# Designing a minibinder against bacterioferritin

A methionine known for coordinating heme lies on the largely helical face of bacterioferritin that serves here as the target for a 64-residue minibinder.

Target sequence: MKGDAKVIEYLQEVLTAELTAINQYFLHAEMMENWGYERLAKITRKESIEEMVHAEKLLHRMLYLDASPNMSELFPLRIGQTVKEQIENDLAVEYDAVPRLNKAINAAVAAGDNGSRDLFESILKDEEHHVDYLEAQLHMIKEMGYENYLAQNMKEHE

Starting binder: RSILLPFYLVFYQILKNLAKVLGKNVSEKTLEEAKARFKKAGFENETPESYYLKARKVIREVLK

The two are predicted to dock like this:
């Protein structure tokens, strides 16, 4: 089925962002685990997997609309050198994603493409949950102090 | 179809970045070996979690 050109541009832009997030969250999870913050590493790894699911759905939608997905380009990675910096940089990725998805939804509505609208809305809901999680982490760092926050996120079992 | 197709397509970038964090160099030969092992592993009928763990295992083994 031939898709609307504007919607396909947004599908591609969101896909590029998802591929970027997969890479960034994967690397942050591995760094957290290497430092011994296993609780944070497990959660961050799960977030990387969720972005993989989003990317696959976007790819399938683009193929259904007879588009040619570009899978080889990423936005610049923002790799943090500390846990706090990693949380801040991941939140920045999500802050970029939310307005992008809202614009993508508007384009899908304008084109009468409810299949793409539904996909963008489902992804937006997941990304807003990620924002809530990351903001809560930064709030906890301020309230309990960074060292206490890190201690809470070490090994899950004794 | 593989649910980890997007992950496979960025695999080299993940490998290079992880090697940098671990203080290791990644040669073109090492990248080609990692690609061959990842492709050979197969991904049909895997959950997203099992694919993630399998890909992670390949990356860590290549970087040892």

All structures and binding effects below are computed predictions, not measurements. Each round edits the running best, initially the starting binder, and is compared with it. Edited residues always belong to the binder.

## Round 1: Pro6 and Leu18

Methionine in place of both Pro6 and Leu18 is predicted to be highly advantageous, and both edits are kept. The starting binder has no reliable placement, but helix 1 now settles with Met6 against target Ala55, Glu56, Leu59 and Met71, and Met18 against target Phe26, Leu27 and Glu30. Removing proline may steady the helix while flexible methionines fit the surface, though neither edit can be credited alone.

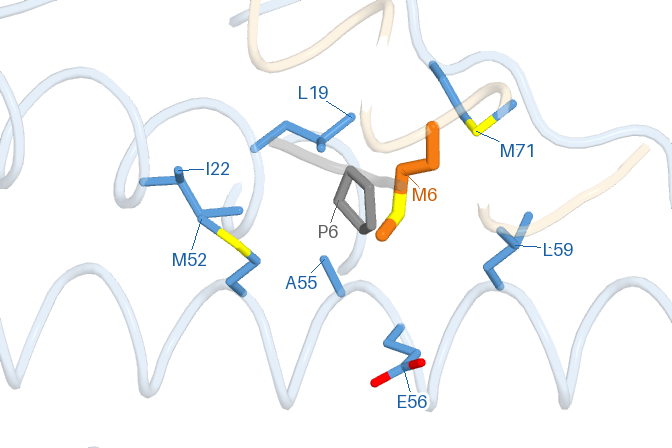
Methionine (orange) in place of Pro6 (gray), with target residues in blue, including Ala55, Glu56, Leu59 and Met71. In every panel, a dashed line is a polar contact in that particular model; the description keeps to bonds found in a majority of the models.

## Round 2: Arg56

Lysine in place of Arg56 ranks better and is carried forward. This helix 3 residue gives up target Phe26 but retains salt bridges to target Glu30 and Glu33, still near the like-charged target Arg45. Binder Met6 now reaches target Leu19, and binder Tyr52 reaches target Met52, so the slimmer cation may allow closer seating.

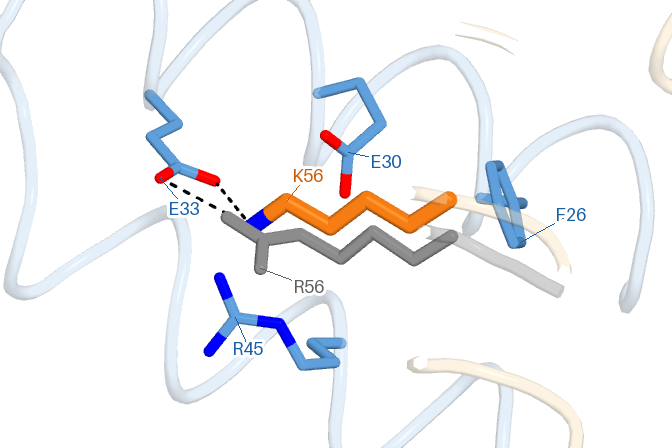
Lysine in place of Arg56, with target Phe26, Glu30, Glu33 and Arg45.

## Round 3: Asn17

Alanine in place of Asn17 has a negative predicted effect and is dropped. The shortened helix 1 side chain still meets target Leu27 but loses target Leu77, and binder Gln13 loses its hydrogen bond to target Asn23. Asparagine may both fill this space and support its polar neighbors.

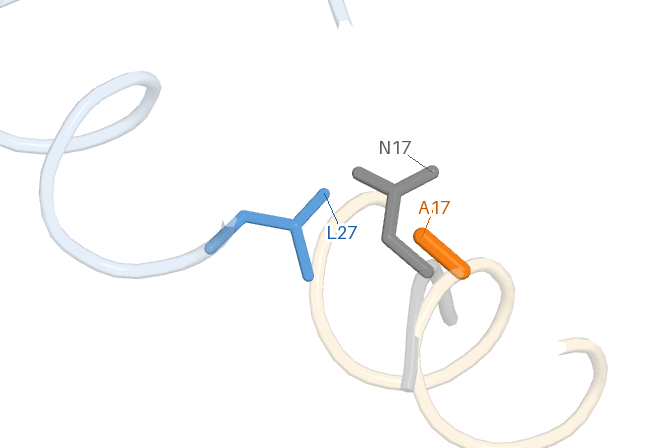
Alanine in place of Asn17 beside target Leu27, with the old binder superimposed on the new pose.

## Round 4: Phe7

Tyrosine in place of Phe7 is predicted to be advantageous and joins the running best. Phenylalanine on helix 1 only grazes target Met52, whereas tyrosine rests against it and hydrogen bonds to target Glu56. The hydroxyl probably anchors the ring where nonpolar surface meets an acidic edge.

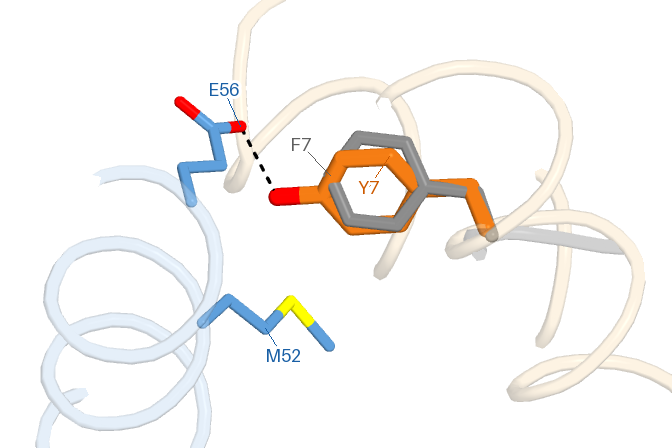
Tyrosine in place of Phe7, with target Met52 and Glu56.

## Round 5: Leu9 and Tyr52

With phenylalanine in place of Leu9 and alanine in place of Tyr52, the design ranks worse, and neither edit stays. On helix 1, Phe9 extends beyond target Met71 to Ser72, Glu73 and Leu74 in the same loop. On helix 3, Tyr52 spans target Phe26, Glu30, Arg45, Ser48, Ile49 and Met52 and hydrogen bonds to Glu30, while alanine reaches only Ile49. Losing that ring is a likely cause, but binder Gln13 also loses hydrogen bonds, and Phe9 may share responsibility.

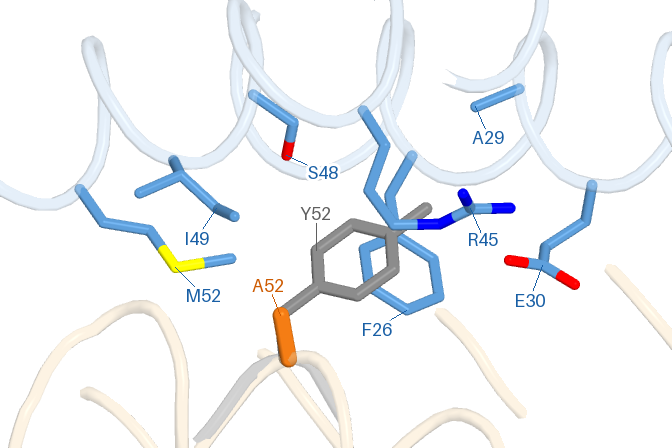
Alanine in place of Tyr52, with target residues including Phe26, Glu30, Ile49 and Met52.

## Round 6: Ile3 and Ile59

Arginine in place of Ile3 with asparagine in place of Ile59 is predicted to be severely damaging, so the pair is discarded. Arg3 turns a helix 1 contact with target Glu56 into a salt bridge, while position 59 on helix 3 still only brushes target Phe26. However, binder Tyr52 loses its hydrogen bond to target Glu30, and binder Asn17 leaves target Leu27. Removing the isoleucines may disturb the helices' alignment more than the salt bridge can repay.

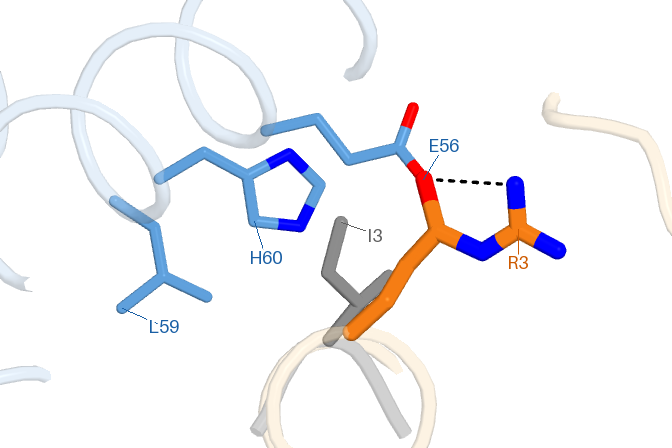
Arginine in place of Ile3, with target Glu56, Leu59 and His60.

## Round 7: Lys56

Tyrosine in place of Lys56 ranks far worse, and lysine remains. The ring lies against target Phe26 and Glu30, but the salt bridges to target Glu30 and Glu33 disappear. Both arginine and lysine make those bridges, suggesting that this acidic patch favors positive charge over aromatic contact.

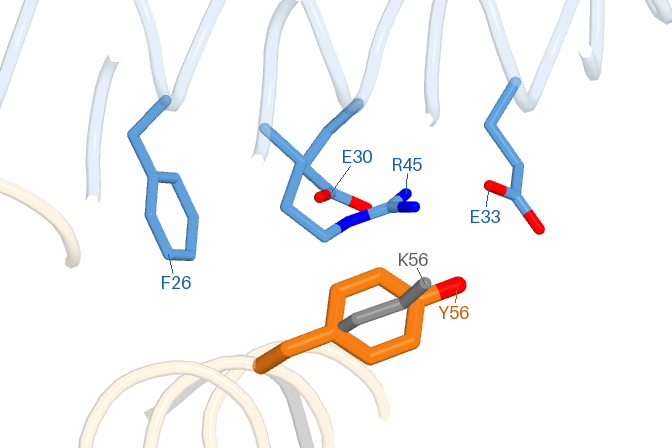
Tyrosine in place of Lys56, with target Phe26, Glu30, Glu33 and Arg45.

## Round 8: Ile3 and Val21

For asparagine in place of Ile3 and tryptophan in place of Val21, the predicted effect is negative, and both are dropped. Asn3 adds a hydrogen bond to target His60, and Trp21, further along helix 1, spreads from target Met31 to target Leu27 and Asn34. Meanwhile, binder Tyr52 and Ala55 lose packing against target Glu30 and Phe26, respectively. Either edit might gain its contacts at the expense of helix 3.

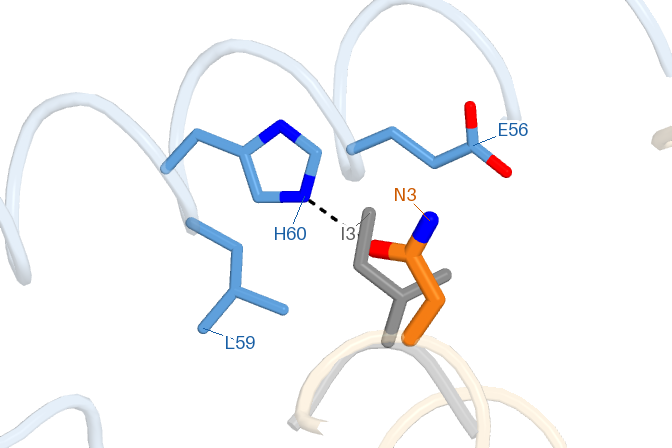
Asparagine in place of Ile3, with target Glu56, Leu59 and His60.

## Round 9: Ser2 and Tyr52

Asparagine in place of Ser2 together with phenylalanine in place of Tyr52 ranks far worse and is not kept. Position 2 on helix 1 shifts from target Leu59 to Leu63. Phe52 cannot hydrogen bond to target Glu30 and also loses target Ser48 and Met52. The hydroxyl may position the whole ring, although the accompanying edit leaves this uncertain.

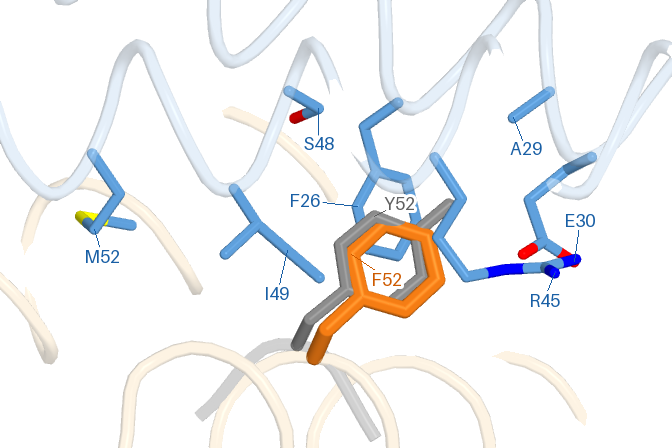
Phenylalanine in place of Tyr52, with target residues including Phe26, Glu30, Arg45 and Ile49.

## Round 10: Asn17

Leucine in place of Asn17 is predicted to be strongly damaging, so asparagine stays. Leucine keeps target Leu77 and trades target Leu27 for Asn23, while binder Gln13 loses its hydrogen bond to the backbone of target Met71. Since alanine also ranks worse, this position probably needs polarity as well as size.

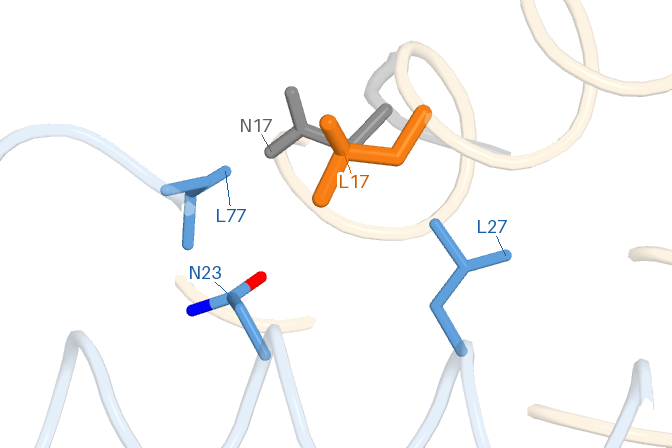
Leucine in place of Asn17, with target Asn23, Leu27 and Leu77.

## Round 11: Ala55

Leucine in place of Ala55 ranks worse and is set aside. Either side chain touches target Phe26 from helix 3. With leucine, binder Lys56 also meets that ring, but binder Tyr52 sits less snugly against target Glu30. The extra bulk may nudge the helix out of position.

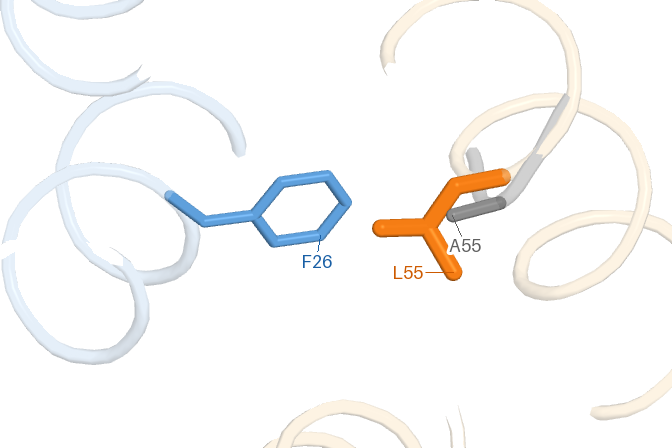
Leucine in place of Ala55, with target Phe26.

## Round 12: Arg60

Lysine in place of Arg60 is predicted to be tolerated, leaving the running best unchanged. Arginine on helix 3 only skims target Glu33, and lysine makes no lasting contact, so this peripheral interaction appears to contribute little.

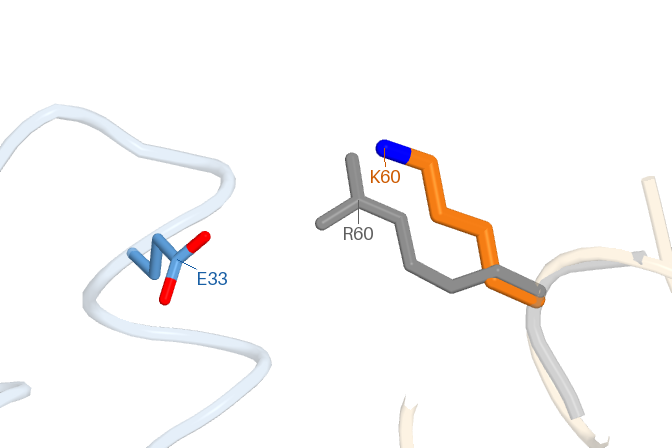
Lysine in place of Arg60, with target Glu33.

## Round 13: Phe38 and Leu53

Valine in place of Phe38 and aspartate in place of Leu53 have a positive predicted effect, and both are carried forward. Position 38 on helix 2 makes no stable target contact before or after. Leu53 on helix 3 makes none either, but Asp53 forms a salt bridge with target Arg45, which no longer lies close to binder Lys56. Better charge pairing is a plausible explanation, though Val38 could contribute through the fold.

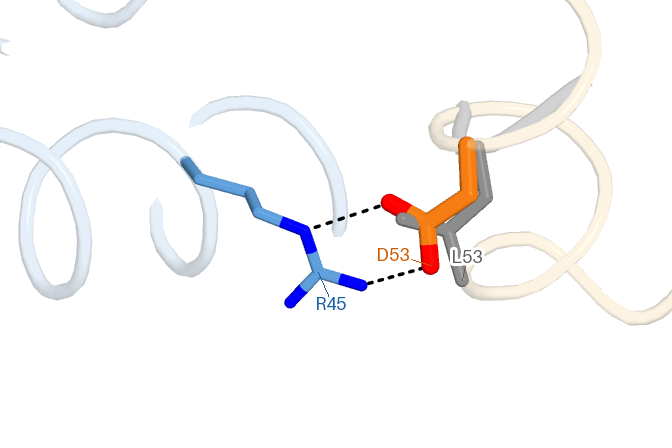
Aspartate in place of Leu53, with target Arg45.

## Round 14: Leu9 and Lys57

Valine in place of Leu9 with serine in place of Lys57 ranks about level and is not adopted. Valine preserves the contact with target Met71, and position 57 on helix 3 stays off the interface. A smaller nonpolar residue seems sufficient at position 9.

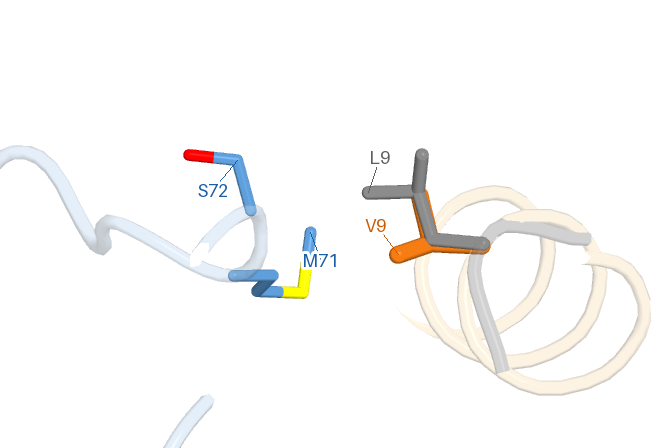
Valine in place of Leu9, with target Met71 and Ser72.

## Round 15: Tyr51

Phenylalanine in place of Tyr51 is predicted to be tolerated, with no gain, so tyrosine remains. Either ring leans on target Met52 from helix 3, suggesting that this hydroxyl is dispensable. Binder Ala55 recovers the contact with target Phe26 lost in round 13, without evident benefit.

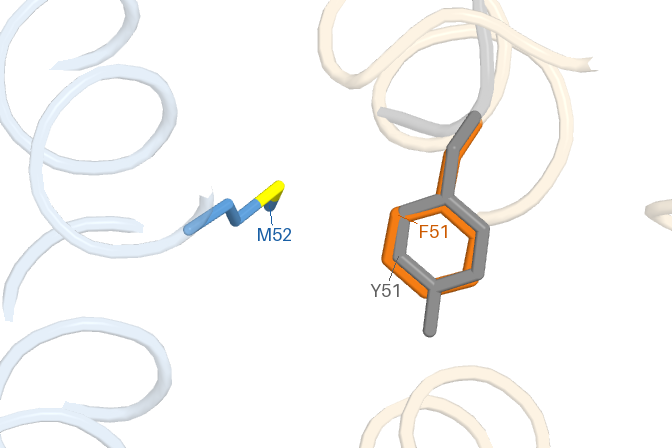
Phenylalanine in place of Tyr51, with target Met52.

## Round 16: Lys40 and Tyr51

Glutamate in place of Lys40 with phenylalanine in place of Tyr51 has a roughly neutral predicted effect, and neither is kept. Phe51 again meets target Met52, while position 40 on helix 2 has no persistent target contact with either charge. Comparison with round 15 suggests that the charge reversal matters little.

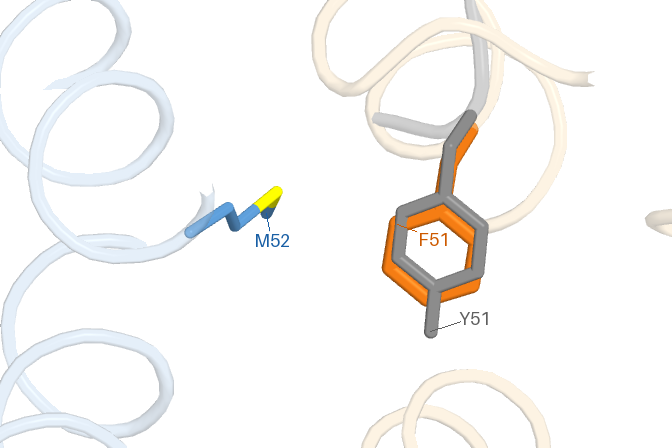
Phenylalanine in place of Tyr51, shown beside target Met52.

## The final design and what the target favors

The overall best comes from round 13. It carries Met6, Tyr7, Met18, Val38, Asp53 and Lys56, ranks far better than the start, and has a confidently predicted interface.

Final binder: RSILLMYYLVFYQILKNMAKVLGKNVSEKTLEEAKARVKKAGFENETPESYYDKAKKVIREVLK

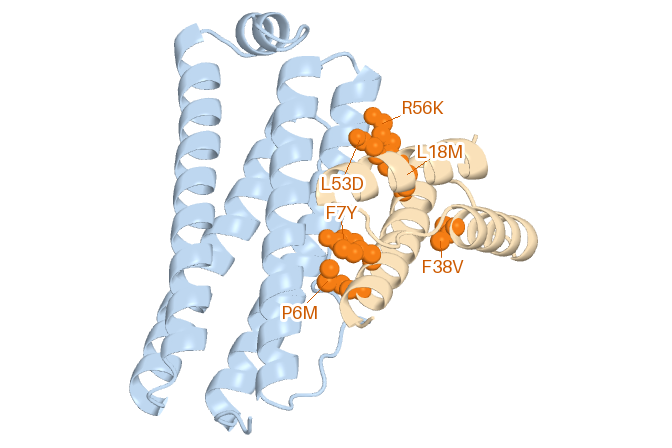
The final complex, with the target pale blue, the binder pale orange and side chains that differ from the start as orange spheres.

On helix 1, the predictions favor nonpolar contacts interspersed with hydrogen bonds. Methionines at binder positions 6 and 18, tested only together, cover the patches around target Leu59 and Leu27, and leucine or valine at 9 meets target Met71. Tyrosine at 7 pairs with target Glu56, while the amides of binder Gln13 and Asn17 hydrogen bond to target Asn23.

On helix 3, they favor tyrosine at 52, either tyrosine or phenylalanine at 51, and a small residue at 55. Complementary charges complete this face, with lysine at 56 for target Glu30 and Glu33, and probably aspartate at 53 for target Arg45.

The predictions argue against nonpolar replacements at binder position 17, added bulk at 55 and an uncharged ring at 56. Replacing binder Ile3 or Tyr52 also looks risky, although that evidence comes from paired edits. Be wary of new contacts that loosen binder Tyr52 from target Glu30, a recurring feature of the designs that rank worse.